Designing a minibinder against galactoside O-acetyltransferase

Target, galactoside O-acetyltransferase: MHTLRIIFKKIIKMIAPSFPMNKLRILLLRLCGYNIGDKVYIGERIMIIDELSDKNNLFIGDRVAIAPCVILITSSQPNFSKLRECNKVENGPIQIKNDAWIGAGSIIFPNVTVGEGAIVGAGSVVKKDVAPYTVVVGVPAKKVSEVVMT

Starting binder: MSLEEKIKKLKKNPKGKERMKEAGVAMQVAKGFLLENEKHPTKEEFIKFFKENYPEVAKKYSEEELKDMYQYYLHMQFYGADAAMDKILS

Predicted complex (target, then binder):
């Protein structure tokens, strides 16, 4: 049963980013086992880098917007040699809390929580948690502002 | 100039700080449009949506300022952090 799920996930992950309709992209990503809330926009060409056997590794809250070409990395393991065993590999879930917005071409690292209402500017590399209602930009991403609600 | 230096310049510049606040507002407005319409707004759609859905906030800005806010949104969302800081600091 796990082997069929892994093959199914691989196929769906290859297909979902290319669909032009947001609702279908999200449906397909949910079928991969990712936890995605309501009223979400996920842009085209999203790339999720994980192990196909991973479960409960991506949580996207309600009213999240993810712009095109975003990369979400939950596992960065090298695929060969005993160097994999000698080097500590970064693994862990990504959580994008309610109302967050991820700018185009951004990269989110393993074990990162993007806080509620946070904004990640385009092209950012996010290696650490983003506090709620803050704006972060850059490589690596750094706080530049608070989010103003008025 | 490095991004860290641009951020320090932003924090010392009252006009830069105000434009960064405007960029944050612009992002929230554009996000509202995106989530409702499942497409990114054009300039005209952004301004119309802003005035229709946030009229008390929108009236604080001139038409020229609203156009600038759309540019801040584009830079923040698509063009990249360095370009966004350059635009805001200009």
């Amino acid at each position: 049963m796990h082997t069929l799920r892994i093959i199914f996930k691989k196929i769906i992950k290859m297909i979902a980013p290319s669909f032009p309709m947001n609702k279908l992209r999200i449906l397909l990503l949910r079928l991969c086992g990712y936890n995605i809330g309501d009223k979400v926009y996920i842009g085209e060409r999203i790339m999720i880098i994980d192990e196909l056997s991973d479960k409960n590794n991506l949580f996207i809250g309600d009213r999240v917007a993810i712009a095109p070409c975003v990369i979400l990395i939950t596992s960065s393991q090298p695929n060969f040699s005993k160097l994999r065993e000698c080097n500590k590999v970064e693994n862990g879930p990504i959580q994008i809390k309610n109302d967050a917005w991820i700018g185009a071409g951004s990269i989110i690292f393993p074990n990162v929580t993007v806080g509620e209402g946070a904004i990640v500017g385009a092209g950012s590399v996010v290696k650490k948690d983003v506090a709620p209602y803050t704006v972060v930009v850059g490589v690596p991403a750094k706080k530049v502002s608070e989010v103003v609600m008025t | 100039m490095s991004l860290e230096e641009k951020i320090k310049k932003l924090k010392k510049n009252p006009k830069g700080k105000e434009r960064m606040k405007e960029a944050g507002v612009a992002m929230q407005v554009a996000k509202g449009f995106l989530l409702e319409n499942e497409k990114h707004p054009t300039k005209e759609e952004f301004i119309k949506f802003f005035k229709e859905n946030y009229p008390e906030v929108a009236k604080k800005y001139s038409e020229e300022e609203l156009k600038d806010m759309y540019q801040y949104y584009l830079h923040m969302q698509f063009y990249g952090a360095d370009a966004a800081m350059d635009k805001i600091l200009s």

All structures and outcomes here were predicted by computer, and none was tested experimentally.

1. The first candidate, p.Met20Gln + p.Val25Leu + p.Ala30Leu + p.Lys31Asp, was far less likely to bind, by the model, than the starting binder, which remained the baseline. Binder Lys31 had hydrogen-bonded to the backbone of target Asp99, while Ala30 met target Trp101 and Met20 met target Val144 and Ser145. The candidate could not be placed reliably. An acid near Asp99 may have been repelled, but no single change could be blamed.

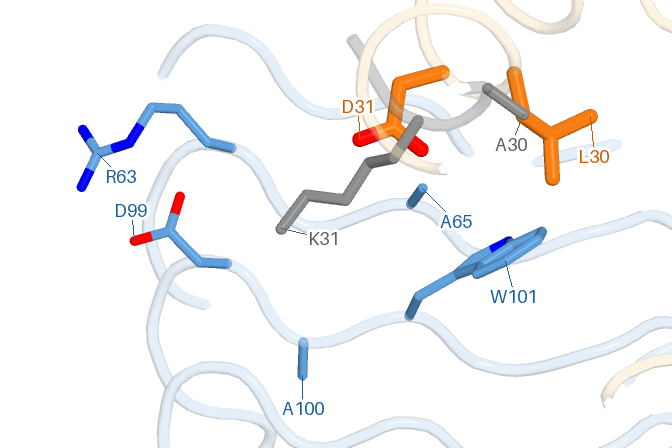
Binder p.Lys31Asp + p.Ala30Leu near target Asp99 and Trp101, with old side chains gray, new ones orange and target residues blue. Dashes in these pictures mark polar contacts in a single prediction; the description keeps to bonds found in a majority of the models.

2. With p.Glu38Gly + p.Ala81Gly, predicted binding was about the same, and the baseline stood. Binder Gly38 gave up a hydrogen bond to target Asn22. Binder Gly81 lost contact with target Val137 but kept the backbone hydrogen bond to Ala122, which needs no side chain. Gains elsewhere, including binder Met85 against target Val144, may have compensated.

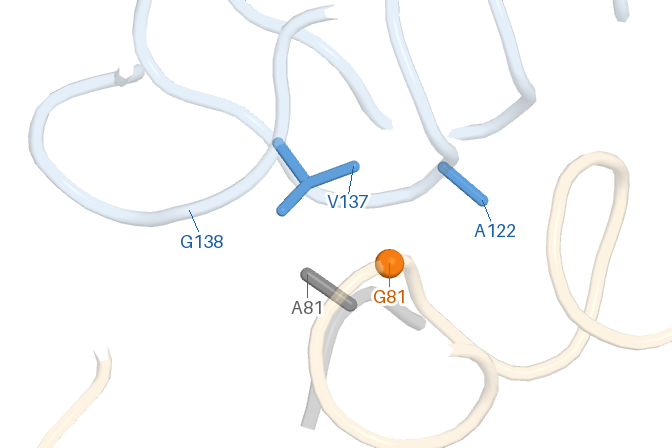
Binder p.Ala81Gly beside target Ala122, Val137 and Gly138.

3. The change p.Met20Phe was predicted to impair binding and was dropped. On the binder's second helix, phenylalanine kept methionine's contacts with target Val144 and Ser145 and added Val135. The contacts did not explain the decline, though a rigid ring may fit here less comfortably than a flexible chain.

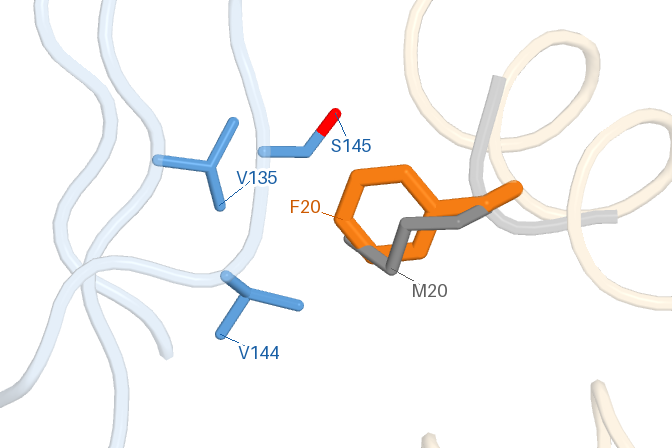
Binder p.Met20Phe beside target Val135, Val144 and Ser145.

4. Under p.Val25Gln + p.His40Thr + p.Gly80Phe + p.Ala81Ile, the modelled interface deteriorated sharply, and the baseline was kept. Binder Gly80 and Ala81, at the entry to the sixth helix, had sat by target Ala122, and afterwards no dependable complex emerged. Two bulky side chains may have crowded this close backbone approach, although the other changes could also have contributed.

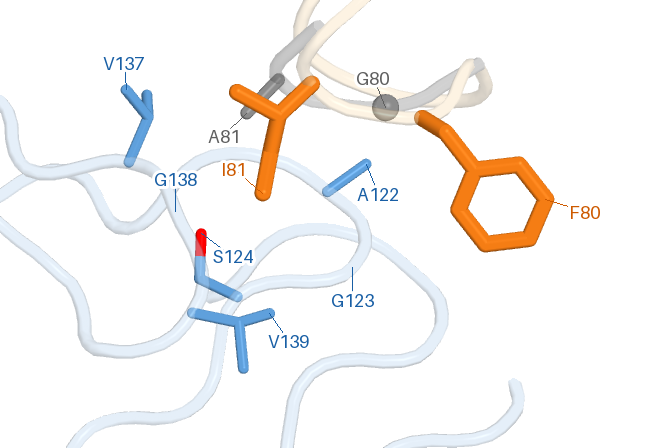
Binder p.Ala81Ile + p.Gly80Phe near target Ala122, Gly123 and Val137.

5. The pair p.Leu35His + p.Glu38Gly was far inferior by the score and was discarded. Binder Leu35 had rested against target Arg63, and the candidate's position on the target became uncertain. Since Gly38 had been tolerated in candidate 2, suspicion fell on the more polar histidine, or on the combination.

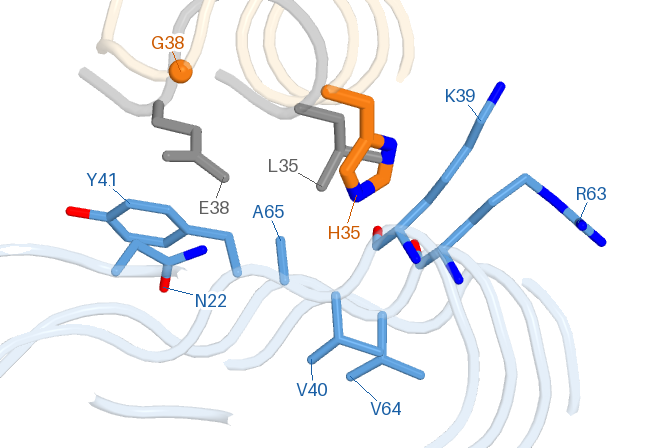
Binder p.Leu35His + p.Glu38Gly near target Asn22, Tyr41 and Arg63.

6. By the model, p.Lys31Tyr made the design less likely to bind, so lysine stayed. From the second helix, tyrosine preserved the contacts with target Ala65, Asp99 and Trp101, reached Val64 and hydrogen-bonded to the Arg63 backbone. Losing the positive charge beside Asp99 plausibly cost more than the added contacts returned.

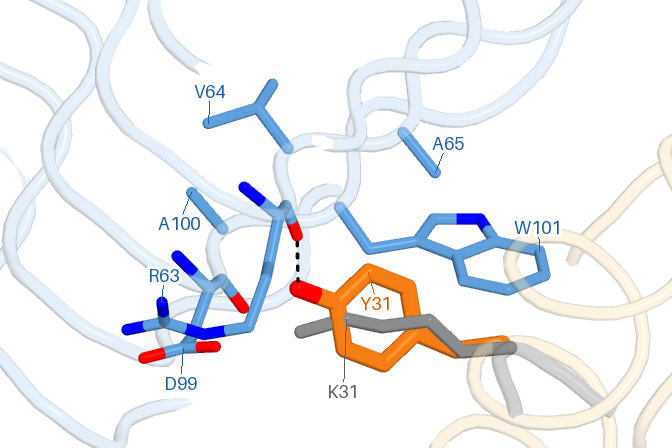
Binder p.Lys31Tyr among target Arg63, Val64, Asp99 and Trp101.

7. Together, p.Met27Pro + p.Gln28Gly were predicted to impair binding severely, and neither was kept. Binder Met27 had lain against target Trp101 and Ile119, and binder Gln28 against target Val147. The model found no convincing arrangement afterwards. Proline lacks the backbone amide hydrogen that a helix uses, and glycine favors disorder, so the second helix may have been destabilized.

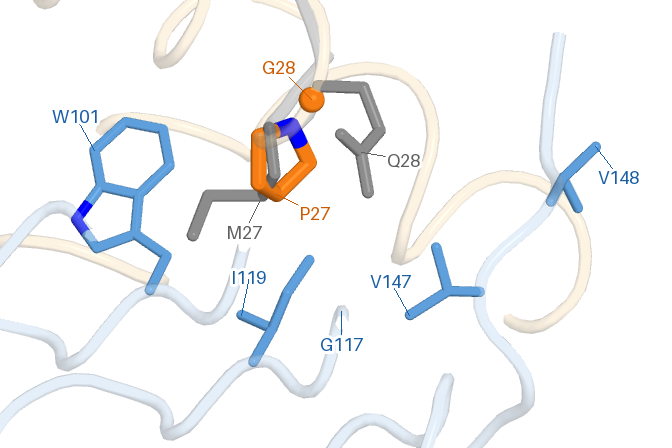
Binder p.Met27Pro + p.Gln28Gly near target Trp101, Ile119 and Val147.

8. With p.Lys31Arg, the modelled interface improved, and this candidate became the baseline. Arginine retained lysine's contacts and added a salt bridge with target Asp99 and a hydrogen bond to the backbone of target Arg63. Its guanidinium group combines positive charge with several hydrogen-bond donors, which probably suited this site. Nearby, binder Gln28 left target Val147 for the backbones of Asp99 and Gly117, and binder Val25 met target Met149.

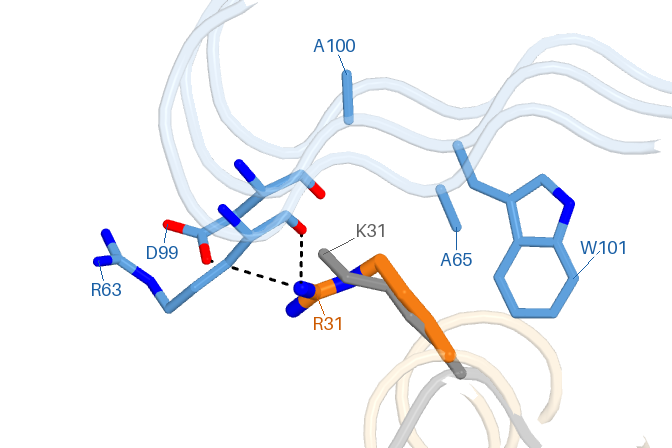
Binder p.Lys31Arg among target Arg63, Ala65, Asp99 and Trp101.

9. The candidate p.Lys11His + p.Ala81Pro was superior by the score, and both changes were carried forward. On the first helix, binder His11 reached target Val144, whereas lysine had made no lasting contact. Binder Pro81 lost the backbone hydrogen bond to target Ala122 but touched Gly138 as well as Val137. Proline often suits the start of a helix, yet either change could have supplied the gain.

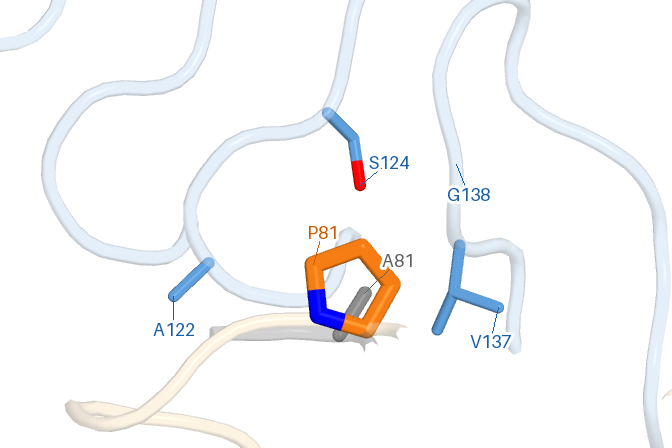
Binder p.Ala81Pro beside target Ala122, Val137 and Gly138.

10. Combining p.His40Phe + p.Met76Leu + p.Phe78Trp + p.Met85Leu was predicted to improve binding and gave a new baseline. Binder loop residue 40 moved from target Trp101 to Tyr41 and Pro68. Binder Trp78 settled against target Pro68 and Ala104, where phenylalanine had only grazed Ala122. Binder Leu76 kept its backbone bond to target Ala122 while trading Val137 for Val135, and Leu85 made only marginal contact. Fuller coverage of nonpolar surface was a likely reason, though no change was isolated.

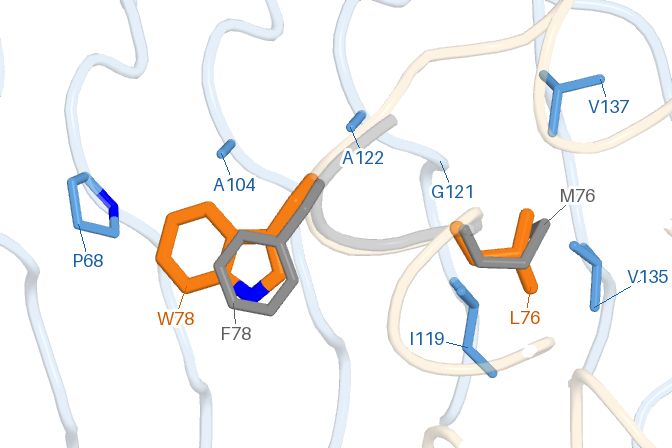
Binder p.Met76Leu + p.Phe78Trp near target Pro68, Ala104, Ala122 and Val135.

11. The set p.Glu4Lys + p.Leu10Phe + p.Met27Pro + p.Arg31Met left the design far less likely to bind, by the model, and was rejected. No trustworthy placement was obtained. Methionine could not reproduce binder Arg31's salt bridge with target Asp99, and proline again replaced a helical residue facing target Trp101. Either might have been damaging, as might the changes in the first helix.

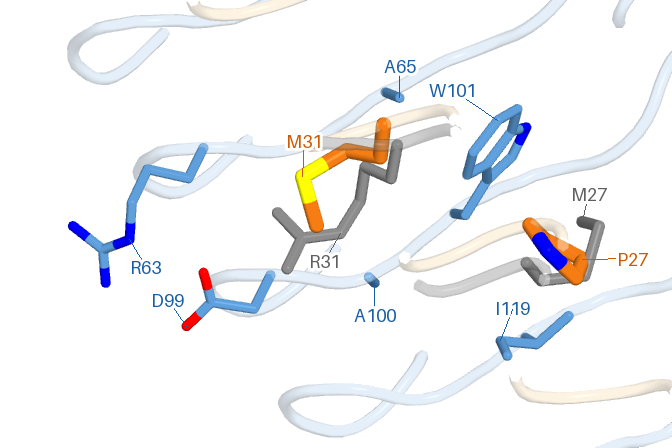
Binder p.Arg31Met + p.Met27Pro, laid onto the baseline's pose, near target Asp99, Trp101 and Ile119.

12. After p.Tyr73Leu, the design was roughly level by the score, and tyrosine was retained. On the fifth helix, leucine lost tyrosine's contact with target Trp101, while binder Phe40 shifted from target Tyr41 to Trp101 and binder Glu38 took up Tyr41. This rearrangement may have covered the loss.

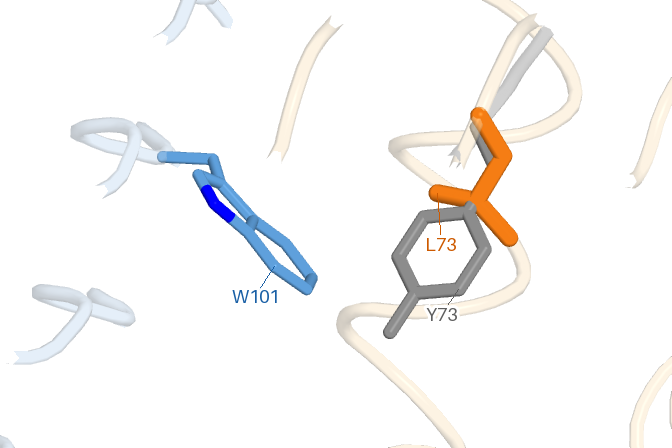
Binder p.Tyr73Leu beside target Trp101.

13. With p.Leu34Met, the modelled interface deteriorated, so the baseline held. Both side chains reached target Tyr41 and Trp101 from the second helix, and the only contact lost was between binder Leu76 and target Val135. That explained little, but branched leucine may have fitted the two rings more snugly than flexible methionine.

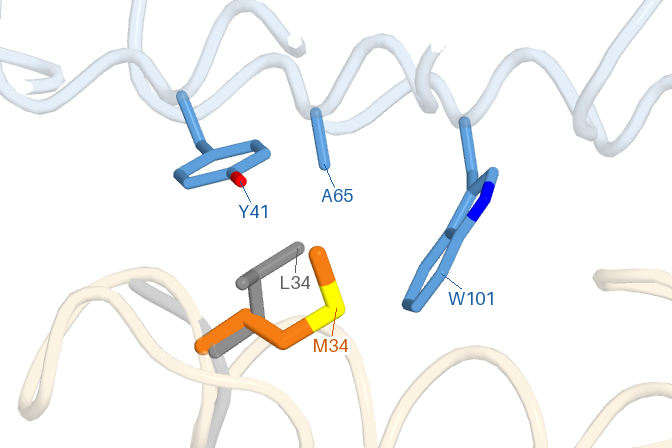
Binder p.Leu34Met beside target Tyr41, Ala65 and Trp101.

14. The changes p.His11Met + p.Lys60Gly left predicted binding essentially unaltered and were not adopted. Binder Met11 still touched target Val144, but the hydrogen bonds from binder His11 and Lys60 to the target backbone at Lys143 and Thr150 disappeared. These bonds apparently mattered little, perhaps because water could replace them.

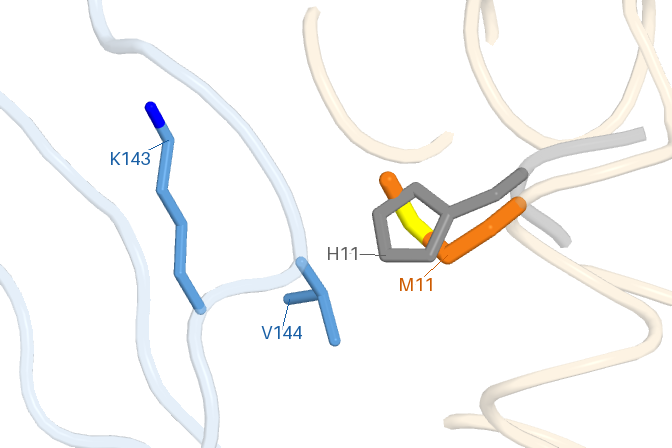
Binder p.His11Met beside target Lys143 and Val144.

15. The candidate p.His11Val + p.Gln28Phe + p.Phe40Ile + p.Tyr79Trp proved greatly inferior by the score and was set aside. Binder Val11, Ile40 and Trp79 made no persistent contact with the target. Binder Phe28 lay against target Val147 and Met149 but lacked glutamine's hydrogen bond to the Gly117 backbone. Several separate losses probably added up.

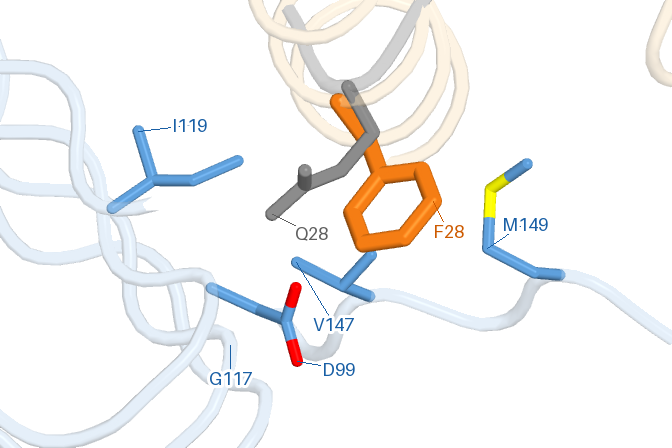
Binder p.Gln28Phe near target Gly117, Val147 and Met149.

16. Introducing p.Gln28Lys + p.Glu38Gly was predicted to impair binding, and the baseline remained. Binder Lys28 lost the hold on target Gly117 and Ile119 and merely brushed Met149. Binder Gly38 forfeited a hydrogen bond to target Asn22 and a salt bridge with Lys23. That bridge was absent from the starting design, so glycine may have cost more here than in candidate 2.

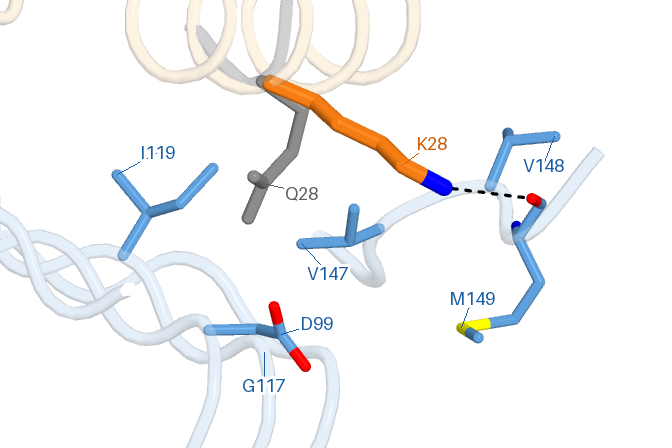
Binder p.Gln28Lys near target Gly117, Ile119 and Met149.

17. Under p.Met20Thr + p.Val29Ile + p.Arg31Glu + p.Glu38Tyr, the modelled interface deteriorated badly, and nothing was carried forward. Binder Glu31 still touched target Ala65 and Trp101 but lost arginine's salt bridge and hydrogen bonds. Binder Thr20 scarcely reached target Val144 and Ser145, and Tyr38 lost the polar links to target Asn22 and Lys23. Repulsion from target Asp99 was one plausible cause among several.

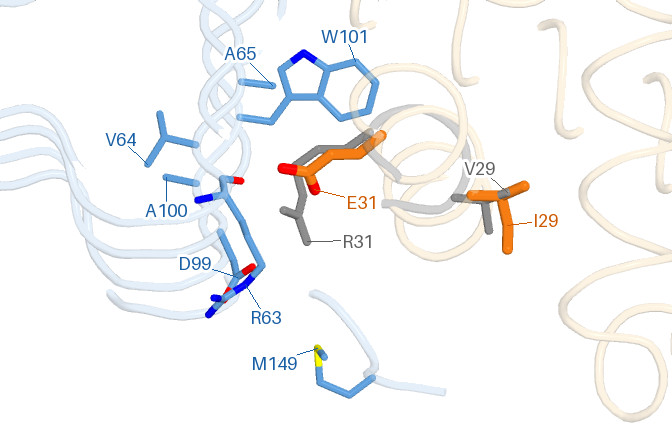
Binder p.Arg31Glu + p.Val29Ile near target Arg63, Asp99, Trp101 and Met149.

18. The single change p.Gln77Tyr made the design much less likely to bind, by the model, and glutamine stayed. On the fifth helix, tyrosine kept the backbone bond to target Ala104 and gained contacts with Ala67 and Gly103, but it touched target Trp101 without hydrogen-bonding to it. The missing bond, or the ring's bulk, probably outweighed the added contact.

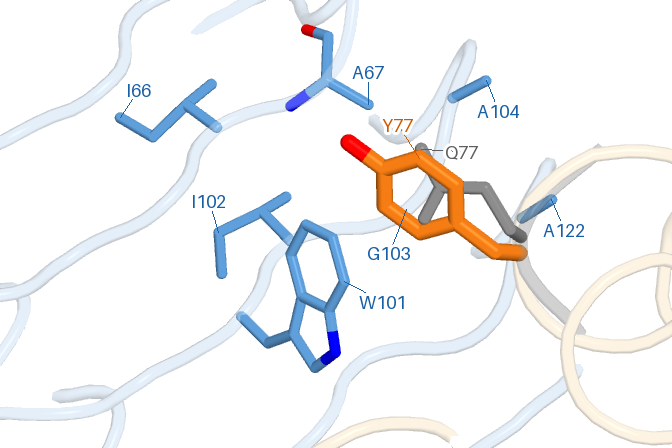
Binder p.Gln77Tyr among target Ala67, Trp101, Gly103 and Ala104.

The best design overall was candidate 10, far superior to the start by the score and with a confidently predicted interface. It carried p.Lys11His + p.Lys31Arg + p.His40Phe + p.Met76Leu + p.Phe78Trp + p.Ala81Pro + p.Met85Leu.

Final binder: MSLEEKIKKLHKNPKGKERMKEAGVAMQVARGFLLENEKFPTKEEFIKFFKENYPEVAKKYSEEELKDMYQYYLHLQWYGPDAALDKILS

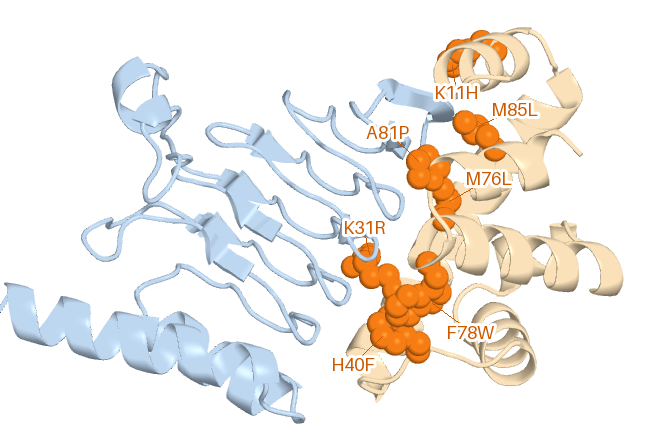
The whole final complex, with the target pale blue, the binder pale orange and side chains that differ from the start as orange spheres.

The predictions favored a binder that surrounded target Trp101 with Met27, Ala30, Arg31, Leu34 and Gln77. Single changes gave the clearest preferences: arginine at binder position 31 to pair with target Asp99, glutamine at 77 to hydrogen-bond to Trp101, leucine over methionine at 34, and methionine over phenylalanine at 20.

Grouped changes gave less certain support to aromatic residues at binder positions 40 and 78 around target Pro68, leucine at 76, proline at 81, and the polar contacts of binder Gln28 and Glu38. Binder positions 11, 60 and 73 tolerated some substitution. The model disfavored designs with a neutral or acidic residue at 31, proline within the second helix, or bulky residues at both 80 and 81. Rings at 20, 31 and 77 each touched more of the target yet impaired predicted binding, so matching charge, shape and hydrogen bonds appeared to matter more than simply adding contact.